Interviewer: The target is a bacterial EVE domain-containing protein: MNYWLLKTEPETFSWADLARDKKASWDGVRNFKARSNLKAMKKGDWAFIYHTGDEKSVVGIAEVAKEFYPEPKDPDWVQVDLKPVRPLAAPVSLATIKADKTLAEMILVKVARLSVQPVKAEEFNRIVHLSEK

The starting nanobody is: QVQLQESGGGLVQPGGSLRLSCAASGFTVSDYTVGWVRQAPGEGREWVSAIKWDNGKPYYADSVKGRFTIARDNVKNTLYLLMDSLKSDDTAVYYCARRDSGSVGRYSSADYWGQGTQVTVSS

Predicted structure:
């Protein structure tokens, strides 16, 4: 199982939308590195849902339900299908993540504009643990 | 029965302003993602603005950011679109619409539409 983080603007699509709908096609990714990361996702992998903007927080966990396939209206780009796993016990803010030494090498901390990124297993588990405190 | 009734369209000069209203019945506007869709002659329908069911955050298309303001009056069960700095490109029929539950992507269909109100921006 690999772990990921997906950024979303909650004014367009939120973790609450995913939870209510029970599924989502994660489309609209237009960065080449983010596209490569989508292509590397495997069915059953888990991904954090991170709310951008004023929230700047990890809020929930999704599962890759379908591996990448072309976007219908722009086949140069790809999408994956997600289903909800569960919310975090509490949101974990970017500020909390940046203050944690064990997360210092996390891509979320080091790279400003990558909406789809890998997460190491220890980083994933640490963030879940932080949400439970 | 769900109904959406738009009003407030008209003819306006470039740089002018209009306020559109949408009276909703048969559902509570705060329980759904609701918004405004426009259709120019010979073009497809385009979502210009919406208010999210879960967090109340406004969405704006890039073409209208900074010029349009969406508002929701939960007491009157009414949705508004304040349109400032209007341009000829804004000429369209404007529809109040309720999004179908939780669709991802801007081109998802709405489950209910109003009859539309014409906005014409002419020099």
């Amino acid at each position: 199982m690999n772990y990921w983080l997906l950024k979303t603007e909650p004014e367009t699509f939120s973790w609450a939308d995913l939870a209510r709908d029970k599924k989502a096609s994660w489309d609209g990714v237009r960065n080449f590195k983010a596209r490569s990361n989508l292509k590397a996702m495997k069915k059953g992998d888990w991904a954090f849902i991170y709310h951008t903007g004023d929230e700047k927080s990890v809020v929930g966990i999704a599962e890759v339900a379908k591996e990448f396939y072309p976007e219908p209206k722009d086949p140069d780009w790809v999408q994956v299908d997600l289903k909800p796993v569960r919310p975090l016990a509490a949101p974990v803010s970017l500020a909390t993540i940046k203050a944690d030494k064990t997360l210092a090498e996390m891509i979320l901390v080091k790279v400003a504009r990558l909406s789809v990124q890998p997460v190491k297993a220890e980083e994933f588990n640490r963030i879940v643990h932080l949400s439970e405190k | 029965q769900v109904q959406l009734q738009e009003s407030g369209g008209g003819l306006v000069q470039p740089g002018g302003s209009l306020r559109l209203s949408c009276a909703a019945s048969g559902f509570t506007v705060s329980d759904y993602t609701v918004g405004w869709v426009r259709q120019a002659p010979g073009e497809g329908r385009e979502w210009v603005s919406a208010i999210k069911w879960d967090n109340g955050k406004p969405y704006y298309a890039d073409s209208v950011k900074g010029r349009f303001t969406i508002a929701r009056d939960n007491v009157k069960n009414t949705l508004y679109l304040l349109m400032d700095s209007l341009k000829s490109d804004d000429t369209a029929v404007y529809y109040c619409a309720r999004r179908d539950s939780g669709s991802v992507g801007r081109y998802s269909s709405a489950d209910y539409w109003g009859q539309g109100t014409q906005v014409t921006v002419s020099s």

How does it sit?

Designer: Mostly on its CDR2 loop. Numbering each chain sequentially, without an antibody scheme, binder K52 and W53 engage target D17, while binder K57 and Y59 lie against target P10 to T12. All structures and binding outcomes here are computational estimates, not measurements.

Interviewer: Binder G102, in CDR3, hydrogen-bonds through its backbone to target D21. Would binding be better or worse after G to R at position 102?

Designer: Worse, the prediction says. No reliable pose emerges; perhaps the loop, as it sits here, cannot accommodate a side chain.

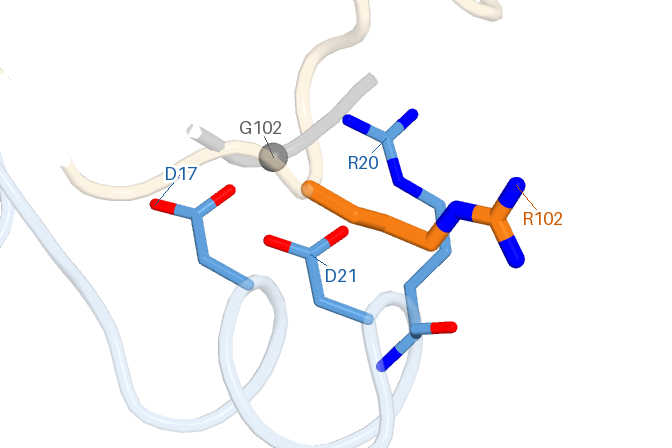
G to R at position 102, overlaid on the earlier pose, with the old residue gray, the new orange, and target D17, R20 and D21 blue. Only one of the repeated predictions is pictured each time, with dashes for its possible hydrogen bonds; some don't hold up in repeat predictions, and the text doesn't count them.

Interviewer: Binder K57 also forms a salt bridge with target E55, R106 has no steady partner, and Y107 grazes target K73. Do K to T at 57, R to S at 106 and Y to K at 107 gain or lose affinity?

Designer: The mutant loses predicted affinity. Its placement is uncertain, but removing the salt bridge may contribute.

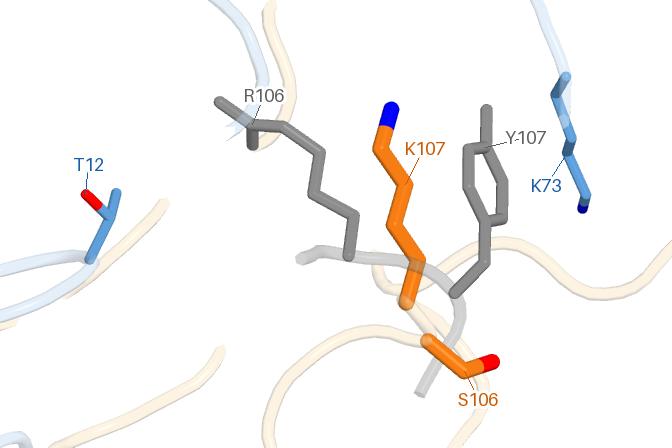
R to S at 106 and Y to K at 107, overlaid on the earlier pose, with target T12 and K73.

Interviewer: Flanking G102, binder S101 brushes target D21 and V104 brushes target F13. Do S to T at 101, G to N at 102 and V to I at 104 favor or disfavor binding?

Designer: They disfavor predicted binding, leaving no dependable pose. Losing glycine's flexibility is a suspect, though not isolated.

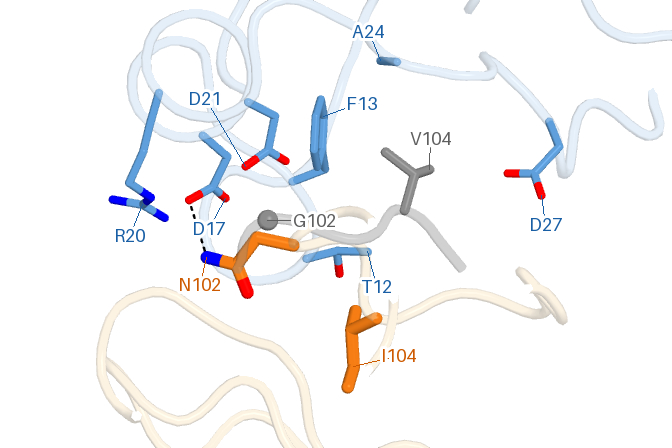
G to N at 102 and V to I at 104, with target F13 and D21.

Interviewer: Binder T33, in CDR1, and S103 lack steady contacts. Is binding better or worse after T to N at 33 and S to K at 103?

Designer: Neither; it is predicted to be similar, so the start remains the current lead. In a shifted pose, N33 hydrogen-bonds to target D17 and CDR3 reaches target S25 and W26, while binder D54 loses its contacts. Gains and losses may cancel.

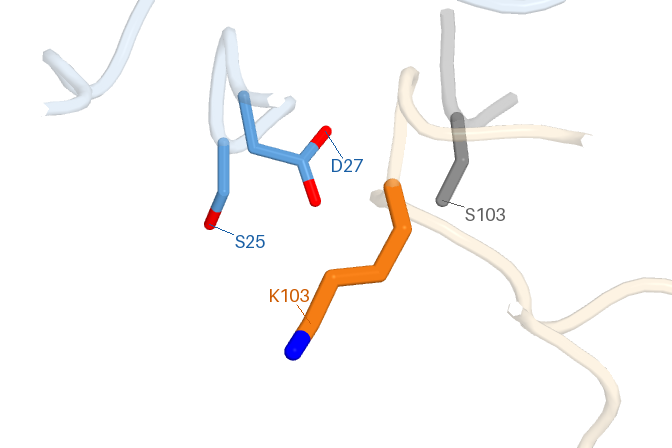
S to K at 103, the old binder overlaid on the new pose, with target S25 and D27.

Interviewer: Combine those two edits with G to R at 102, the backbone partner of target D21. Is affinity gained or lost?

Designer: The predicted gain is large, making this the current lead. The pose shifts, R102 rests against D21, and the backbones of binder R102 and V104 pair with that of target S25. Arginine alone hurts and the pair alone is neutral, so the pair probably permits a pose where arginine fits.

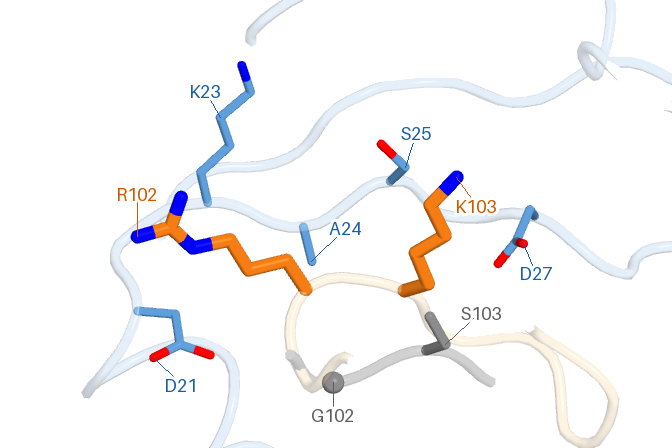
G to R at 102 and S to K at 103, the old binder overlaid on the new pose, with target D21, S25 and D27.

Interviewer: Binder K103 skims target F13, S25 and D27, while V104 nestles against target F13 and W26. Do K to R at 103 and V to F at 104 favor binding?

Designer: They strongly disfavor it in the prediction. Without a trustworthy pose, the contacts cannot explain why.

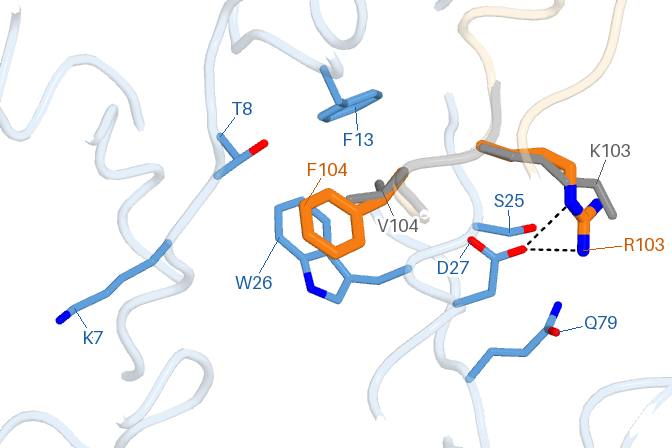
K to R at 103 and V to F at 104, with target F13, W26 and D27.

Interviewer: Binder W53 covers target A16, D17 and R20, R99 grazes target T12, and R106 pairs with target E9. Better or worse after W to E at 53, R to H at 99 and R to Q at 106?

Designer: Far worse, as modelled, with no settled pose. Plausible costs include swapping a broad ring for negative charge beside D17, and removing positive charge near E9.

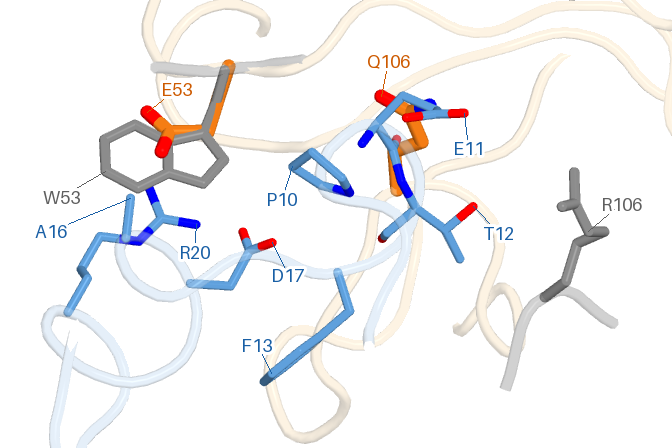
W to E at 53 and R to Q at 106, overlaid on the earlier pose, with target T12, A16, D17 and R20.

Interviewer: Binder S101 touches target D17 and hydrogen-bonds to D21; V104 still meets target F13 and W26. Do S to T at 101 and V to Y at 104 gain or lose affinity?

Designer: The mutant gains predicted affinity and becomes the current lead. T101 keeps serine's contacts. Y104 keeps valine's, adding target T8 and a hydrogen bond to the target K7 backbone. Phenylalanine lacks tyrosine's hydroxyl, which may matter, but neither edit appears alone.

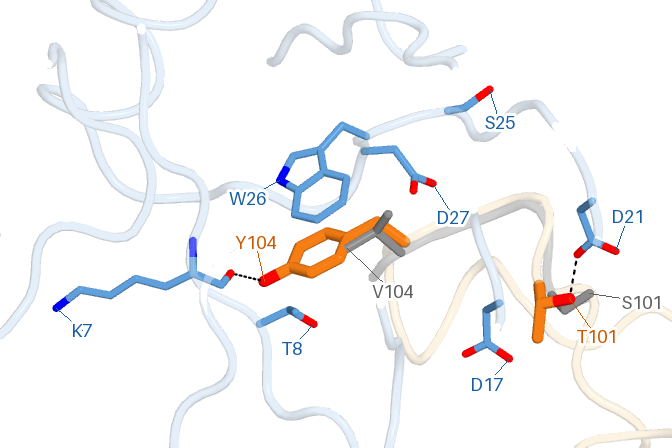
S to T at 101 and V to Y at 104, with target K7, T8, D21 and W26.

Interviewer: Binder D54, T101 and R106 contact target A16, D21 and E9, respectively. Do D to N at 54, T to S at 101 and R to N at 106 favor binding?

Designer: They are predicted to disfavor it heavily, and the pose is unresolved. Earlier leads carry S101, so suspicion falls on the other edits.

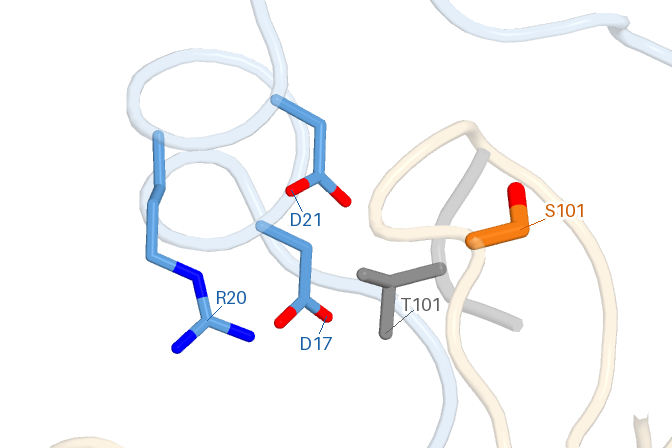
T to S at 101, overlaid on the earlier pose, with target D17, R20 and D21.

Interviewer: Binder T101 meets target D17 and D21, while A110 has no lasting contact. Better or worse after T to S at 101 and A to Y at 110?

Designer: Better, by prediction, and both carry forward. S101 keeps those contacts and Y110 finds no steady partner. Elsewhere, binder W47 reaches target E11, and K52 and R106 gain hydrogen bonds to target P10 and T12, respectively. The effect seems indirect, perhaps through loop shape.

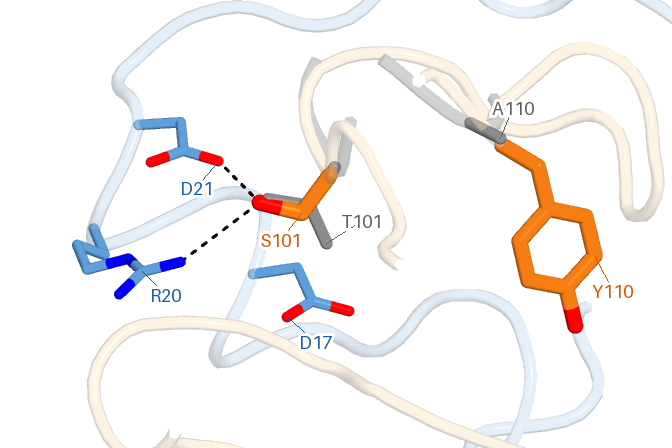
T to S at 101 and A to Y at 110, with target D17, R20 and D21.

Interviewer: Binder D54 touches target A16, R99 bonds to the target T12 backbone, and S101 to target D21. Do D to F at 54, R to N at 99 and S to K at 101 gain or lose affinity?

Designer: Computed affinity falls sharply, with no clear pose. Lysine may be too long where serine and threonine fit, though any of these edits could contribute.

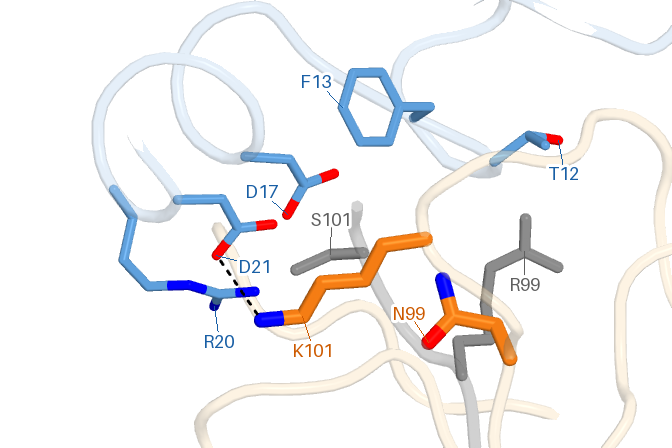
R to N at 99 and S to K at 101, with target T12, D17 and D21.

Interviewer: Binder R99 and S101 hold those same bonds, and Y104 lies against target T8, F13 and W26. Do R to Y at 99, S to D at 101 and Y to L at 104 favor binding?

Designer: They greatly disfavor modelled binding. No pose is convincing, but aspartate could repel target D17 and D21, and leucine lacks tyrosine's ring and hydroxyl.

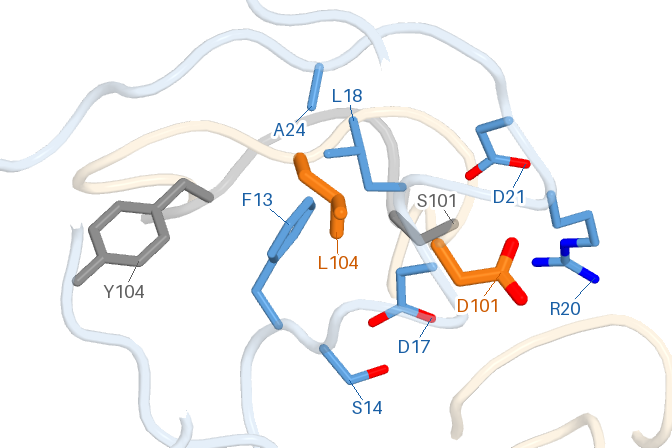
S to D at 101 and Y to L at 104, overlaid on the earlier pose, with target F13, D17 and D21.

Interviewer: Binder D54 leans on target A16, and Y59 on target E11. Better or worse after D to F at 54 and Y to M at 59?

Designer: Far worse is the prediction, with placement uncertain. Phenylalanine might crowd A16, or methionine might cover E11 poorly.

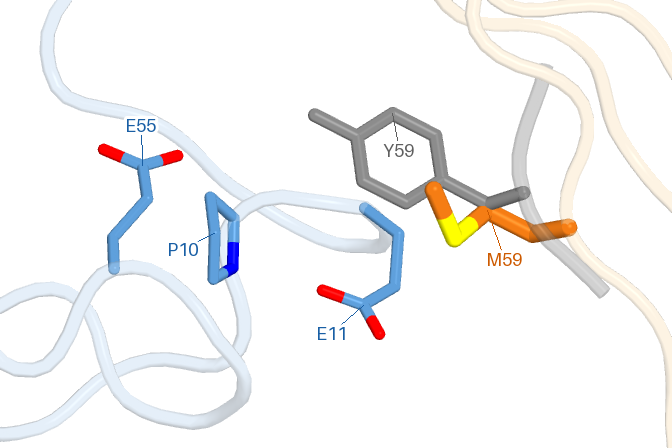
Y to M at 59, with target P10, E11 and E55.

Interviewer: Binder R106 forms a salt bridge with target E9, and both rests on and hydrogen-bonds to target T12. Does R to S at position 106 gain or lose affinity?

Designer: It loses predicted affinity. Serine only grazes T12 and is probably too short for this site.

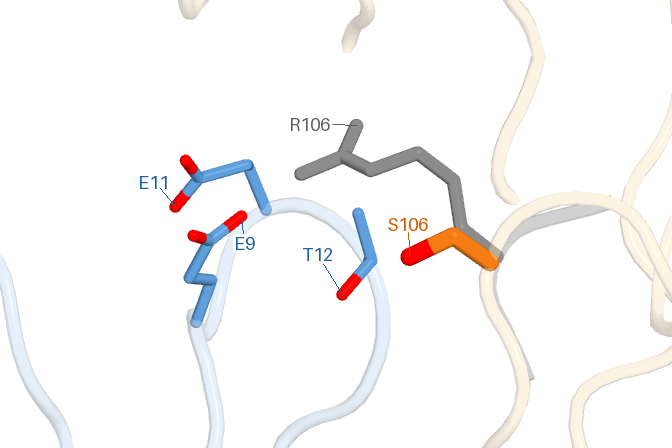
R to S at 106, with target E9, E11 and T12.

Interviewer: From the same arginine contacts, does R to K at position 106 favor or disfavor binding?

Designer: It favors predicted binding and is kept. Lysine lies against target T12 without the salt bridge or hydrogen bond, and binder R99 loses its T12 bond too. These contacts don't explain the gain, but suggest that length and perhaps positive charge matter more than the bridge itself.

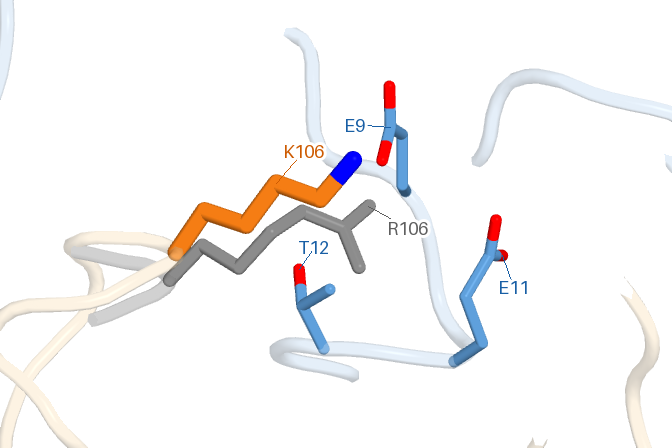
R to K at 106, with target E9, E11 and T12.

Interviewer: Which design ranks best overall?

Designer: That mutant, with a confident pose and predicted binding far better than the start. It carries N33, R102, K103, Y104, K106 and Y110: QVQLQESGGGLVQPGGSLRLSCAASGFTVSDYNVGWVRQAPGEGREWVSAIKWDNGKPYYADSVKGRFTIARDNVKNTLYLLMDSLKSDDTAVYYCARRDSRKYGKYSSYDYWGQGTQVTVSS

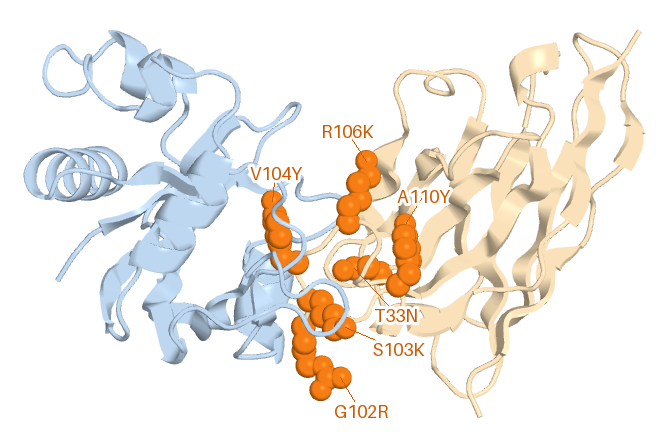
The final complex, target pale blue and binder pale orange, with side chains that differ from the start as orange spheres.

Interviewer: What does this target want from a binder?

Designer: The predictions favor hydrogen-bond donors around target D17 and D21: binder N33, positively charged K52, aromatic W53 and a small hydroxyl side chain at 101. They favor CDR3 backbone pairing with target S25, R102 accompanied by N33 and K103, and tyrosine at 104 against target F13 and W26. Binder rings at 47 and 59 cover target E11, and a long, positive side chain at 106 suits target T12.

They disfavor serine at 106 and arginine at 102 without its companions. Acids at 53 or 101 and bulk at 54 or 101 also look risky, though that evidence comes only from combined edits.